A tryptophan in a loop, flanked by a tyrosine and a serine, marked one edge of the binding site on this GCN5-related N-acetyltransferase from Bacillaceae. The binder was an 81-residue minibinder. All structures and binding effects described here were computed, and none was measured.

Target sequence: MIREMKEEDLERVVEIVAANNPTLADLARCDISEGHRKETARFFVAEENRHVVGVMGYEKDRWGVQDIYWAIWLFVDPIWQRRGIATKLYGHIEEELRRLGCRKVYLDVGNESEHEAAIAFHKANGFVLEGYLRDYWSDGEDFLIFAKRLS

Starting binder sequence: MSAKEQIIFLLERLIDYFPEDDQKKLRGIVKRLKKNKETSEDFTTLFRILKEIYEEYPDDPDLQQLWELFTRYLRRYRTGF

In the starting model, that tryptophan, target W137, met the binder's N-terminus and fourth helix. The binder's third and fourth helices covered target T23, D26 and L27, and its C-terminal tail reached target I72, W73 and L74. Each round made substitutions in the binder and was compared with the baseline, the best design so far.

## Round 1

T71M and F81S came first. Binder T71 had rested on target L27, while F81 touched target A117 and shared a backbone hydrogen bond with target L74. The pair was predicted to weaken binding. No reliable pose emerged, so the cause could not be traced.

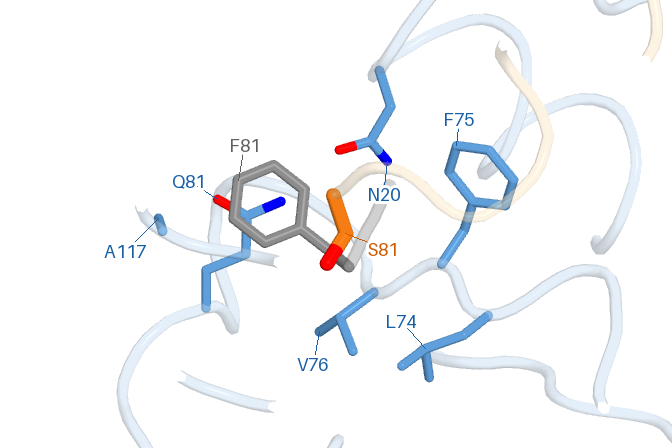
F81S near target L74 and A117, with the old side chain gray, the new one orange and target residues blue. Throughout, dashed lines are the polar contacts of just the one model drawn; the text counts only contacts that most of the models share.

## Round 2

R75K and R78G replaced two binder arginines. R75 had touched target L27 and formed a salt bridge with D31. R78 had bound along target I72 to L74, pairing with E59 but lying near the positive R62.

The calculation favored this variant, which became the baseline. K75 lay against target L27 and W73, G78 made little contact, and binder F81 now sat among target L74, V76, A86, A118 and F121. Flexible glycine may have let the tail settle differently, although neither substitution was tested alone.

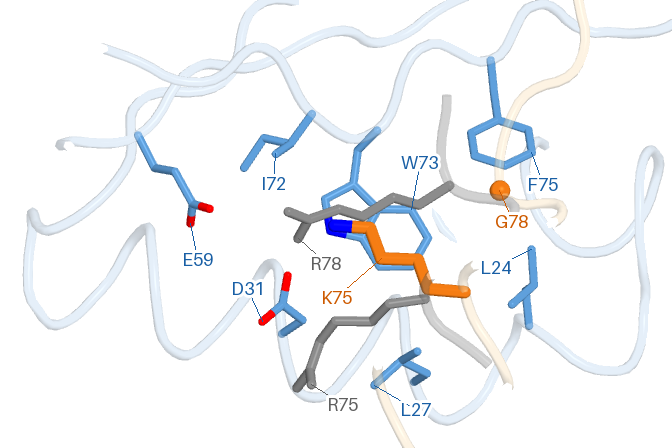
R78G and R75K beside target L27, D31, E59 and W73.

## Round 3

T44I was combined with F81S. Binder T44 had grazed target D26, and F81 occupied its new hydrophobic pocket. Binding was predicted to weaken. I44 reached target T23, but S81 made only glancing contacts, probably because a small polar side chain could not replace the ring.

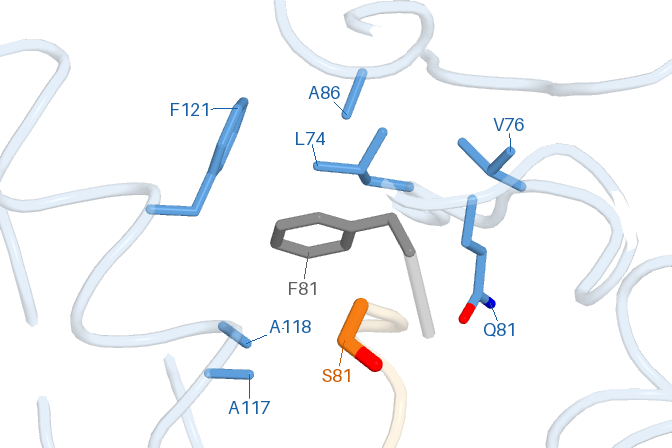
F81S among target L74, V76, A86, A118 and F121.

## Round 4

S2K and K75V altered binder residues that touched target S138 and target L27 and W73, respectively. Together they were predicted to be severely damaging. Without a dependable pose, the contacts offered no explanation.

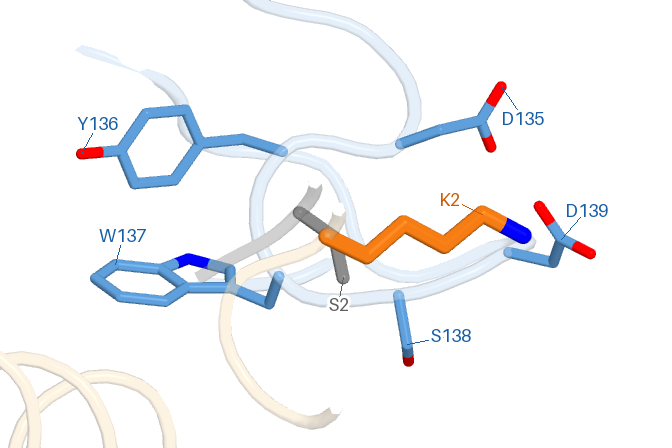
S2K beside the target loop from D135 to D139.

## Round 5

L74K and G78H changed a binder leucine resting on target L27 and the glycine that brushed target L24, L74 and F75. The calculation disfavored them. K74 gained a salt bridge with target D26 and H78 met target V109, but binder R76 and Y77 lost contacts with target G110 and H115. The new charge pair apparently could not offset the rearrangement.

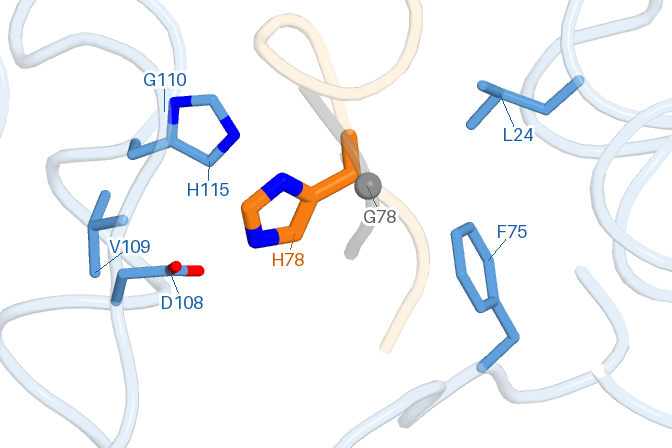
G78H near target L24, F75 and V109.

## Round 6

A3K and F81K put lysines at opposite ends of the binder. A3 had lain against target Y136 and W137, and F81 in the pocket. A large loss of binding was predicted. K3 preserved the alanine's contacts, whereas K81 lay against target N20 and F75. A charged side chain was probably a poor match for the nonpolar pocket.

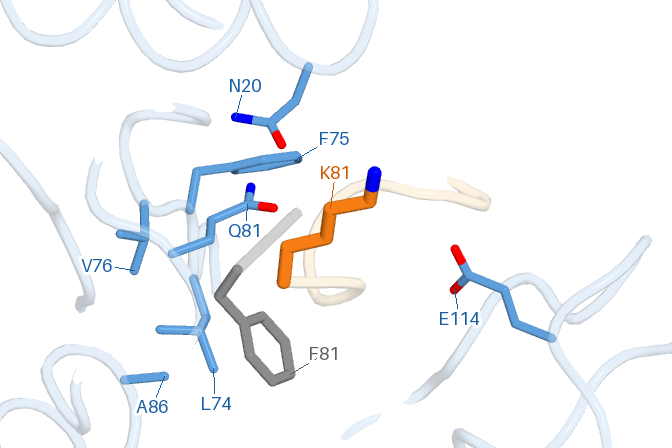
F81K near target N20, L74, F75 and V76.

## Round 7

K4R accompanied K75M. Binder K4 had touched target S138 and hydrogen-bonded to the W137 backbone, while K75 lay on target L27 and W73. These substitutions were predicted to weaken binding sharply. Both new residues kept the same partners, so the contacts explained little. Losing a positive charge near target D31 may have mattered, although this baseline showed no salt bridge there.

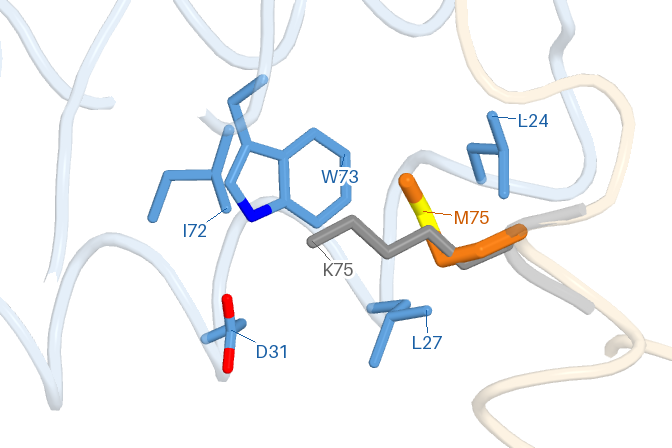
K75M beside target L27, D31 and W73.

## Round 8

F47K and K51M changed the binder's third helix, where F47 covered target D26 and L27 and K51 skimmed C30. The calculation strongly disfavored the pair and found no convincing pose. Loss of the ring over target L27 was a plausible but unisolated cause.

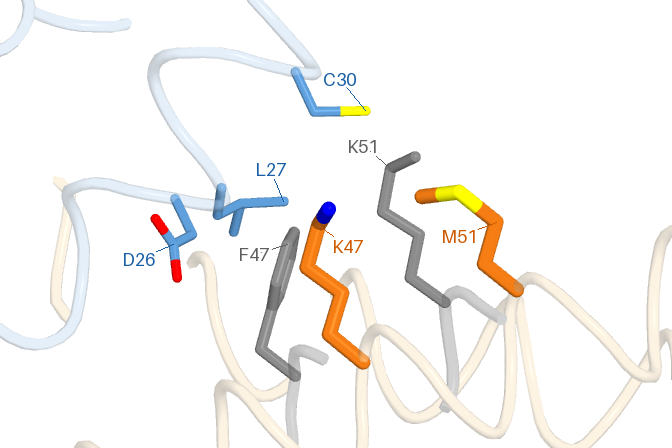
F47K and K51M opposite target D26, L27 and C30.

## Round 9

E68M and K75Y removed charges from the binder's fourth helix. E68 had scarcely touched target R62, and K75 lay on target L27 and W73. The result was predicted to be damaging. M68 found no stable partner. Y75 retained the lysine's contacts and added a hydrogen bond to the target W73 backbone, but contacts with target G110 and H115 disappeared. The bulkier, uncharged ring may have shifted the helix.

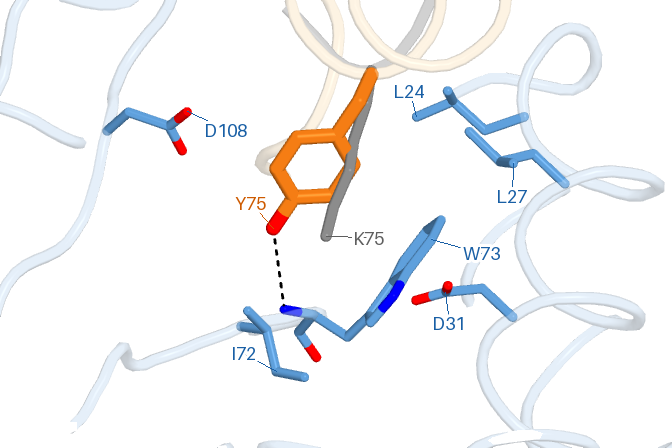
Target L27, D31 and W73 around K75Y.

## Round 10

S2N, at the binder residue touching target S138, was paired with F81S in the pocket. Weaker binding was predicted. N2 added contact with target W137, but S81 only brushed target L74. The vacated pocket was the likelier cause.

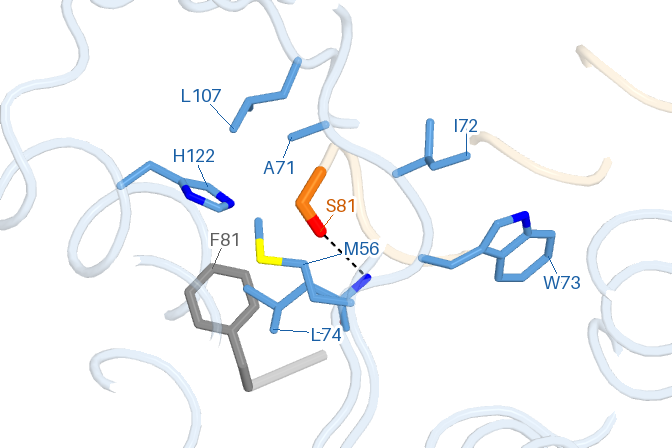
F81S near target W73, L74 and H122, with the old binder laid onto the new pose.

## Round 11

S2N returned with A3V. Binder S2 had touched target S138, and A3 had lain on target Y136 and W137, with a backbone hydrogen bond to Y136.

This pair was predicted to strengthen binding and entered the baseline. N2 touched target W137 and S138, while V3 formed backbone hydrogen bonds with both Y136 and W137. Valine's branched, nonpolar side chain probably suited this aromatic surface, though the asparagine may also have contributed.

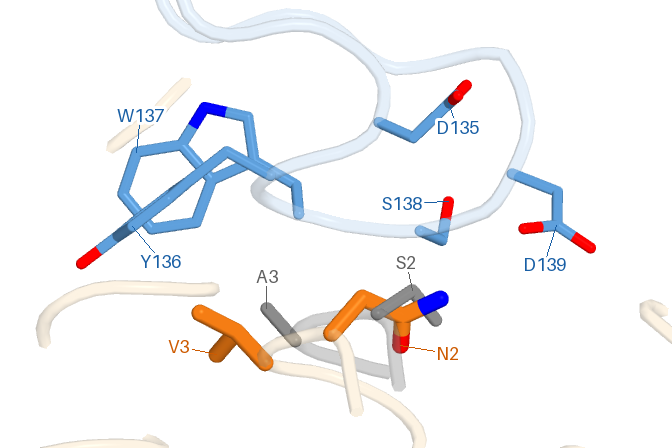
S2N and A3V against target Y136, W137 and S138.

## Round 12

N2D and Y77F followed. Binder N2 had touched target W137 and S138, and Y77 had rested on target H115 while hydrogen-bonding to E141. The calculation disfavored the variant. F77, lacking the hydroxyl, moved to target T23 and L24. D2 lay near target D139, and binder V3 lost its hydrogen bond to target Y136, suggesting that charge repulsion disturbed the loop contact.

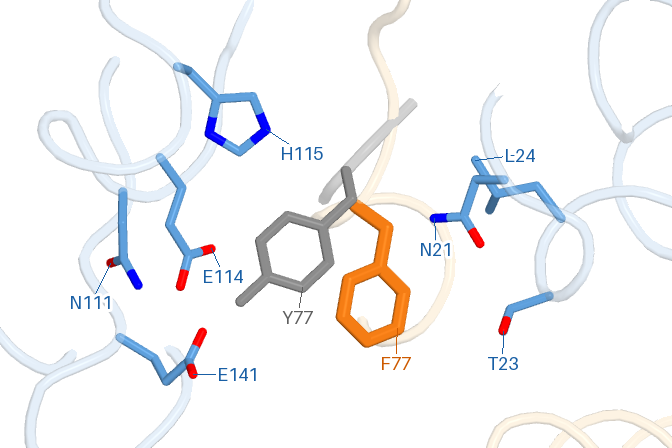
Y77F among target T23, L24, H115 and E141.

## Round 13

T44I was tried with Y77I. Binder T44 had only grazed target D26, while Y77 engaged target H115 and E141. The combination was predicted to be advantageous and was carried forward.

I44 remained peripheral, but I77 settled on target T23 and L24. Binder L74 also reached target L24, and binder S40 hydrogen-bonded to target T23. Closer nonpolar packing on this target helix was a likely benefit. F77 had found the same partners in a disfavored variant, however, so side-chain shape or the accompanying substitutions presumably mattered.

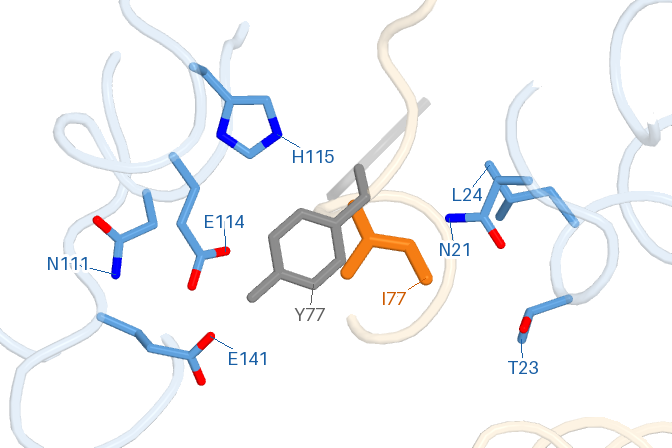
Y77I among target T23, L24, H115 and E141.

## Round 14

N36K altered a binder loop residue with no lasting target contact, and Y73F removed the hydroxyl from a ring lying on target W137. Both were predicted to be tolerated, with essentially unchanged binding, and the baseline was retained. K36 stayed clear of the target and F73 still met W137, suggesting that the hydroxyl was dispensable.

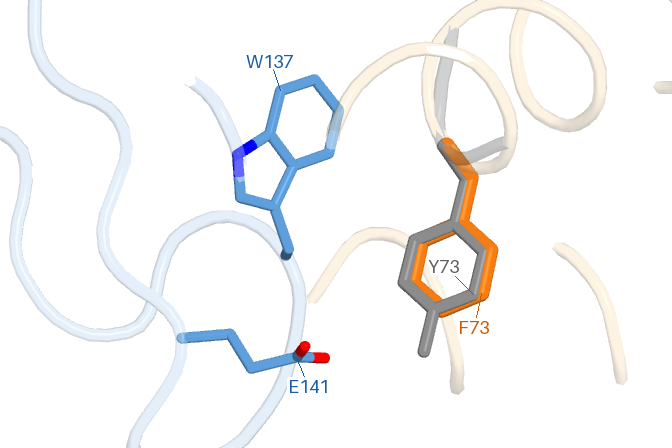
Y73F beside target W137 and E141.

## Round 15

T79R and F81S changed the binder's tail. T79 had touched target H115 and A118, and F81 filled the pocket, now including target H122. They were predicted to weaken binding. R79 formed a salt bridge with target D108, but S81 barely reached A118, and binder G80 lost its hydrogen bonds to target V76 and Q81. The tail had apparently lost its anchor.

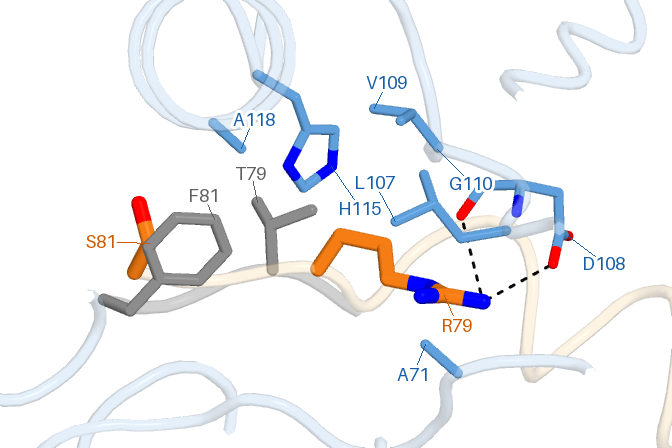
F81S and T79R near target D108, H115 and A118.

## Round 16

S40E was paired with T79R. Binder S40 had hydrogen-bonded to target T23, and T79 lay on target H115 and A118. The calculation strongly disfavored this variant. E40 lost the hydrogen bond, and R79 again paired with target D108. Binder G80 lost its hydrogen bonds even with F81 present, hinting that the arginine pulled the tail out of position.

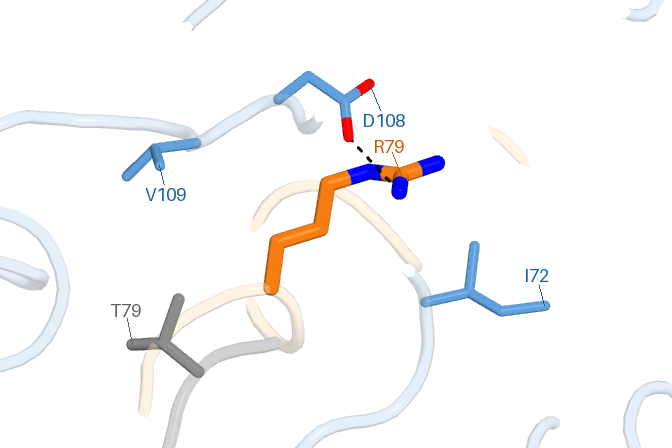
T79R near target I72, D108 and V109, with the old binder laid onto the new pose.

## Round 17

F47N and K75G replaced binder side chains that both covered target L27. F47 had also touched target D26, while K75 touched target W73 and by now formed a salt bridge with D31. The pair was predicted to be highly damaging. No trustworthy pose resulted, plausibly because so much packing around target L27 had been removed.

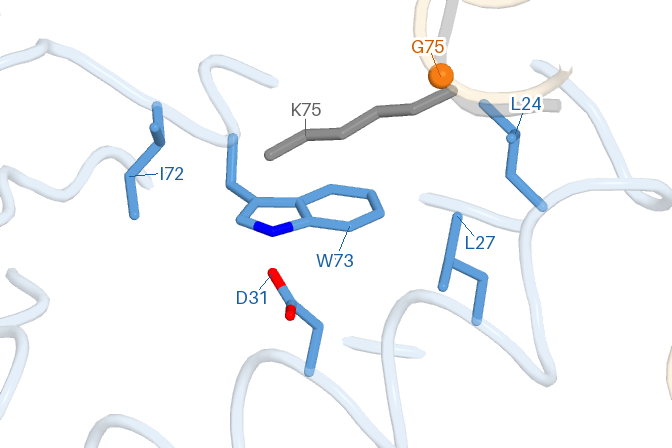
K75G near target L27, D31 and W73, with the variant laid onto the earlier design's pose.

## What the predictions favored

The best design came from round 13 and carried S2N, A3V, T44I, R75K, Y77I and R78G. It was predicted to bind far better than the starting design, with a confidently modelled interface.

Final binder sequence: MNVKEQIIFLLERLIDYFPEDDQKKLRGIVKRLKKNKETSEDFITLFRILKEIYEEYPDDPDLQQLWELFTRYLKRIGTGF

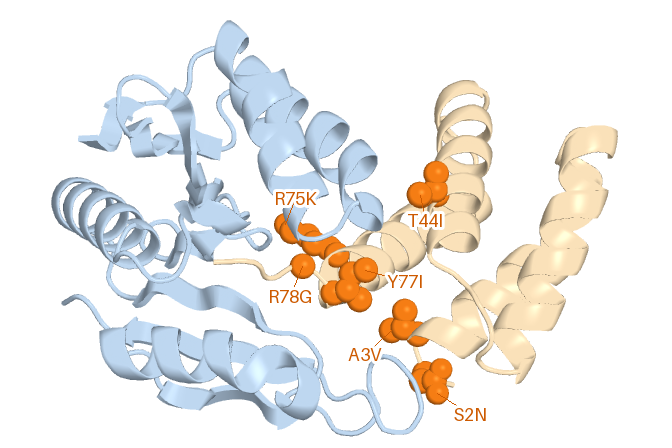
The whole final complex, with the target pale blue, the binder pale orange and the side chains that differ from the start as orange spheres.

Because substitutions came in pairs, individual preferences remained inferences. The predictions favored an aromatic anchor at binder position 81, in the pocket of target L74, V76, A86, A118, F121 and H122, preceded by a compact tail with G78, T79 and G80. On target T23, L24 and L27, they favored nonpolar binder residues F47, L74 and I77, supported by the S40 hydrogen bond. Binder K75 offered both a long chain for target L27 and W73 and a positive charge for D31.

At target Y136 and W137, the favored arrangement combined backbone hydrogen bonds from binder V3 and K4, a neutral residue at position 2, and either tyrosine or phenylalanine at 73, while binder R76 paired with target E141. The calculation disfavored variants with serine or lysine at 81, polar residues at 47, uncharged residues at 75, or aspartate at 2. It also disfavored those that gained a salt bridge through binder K74 or R79 while disturbing the surrounding contacts.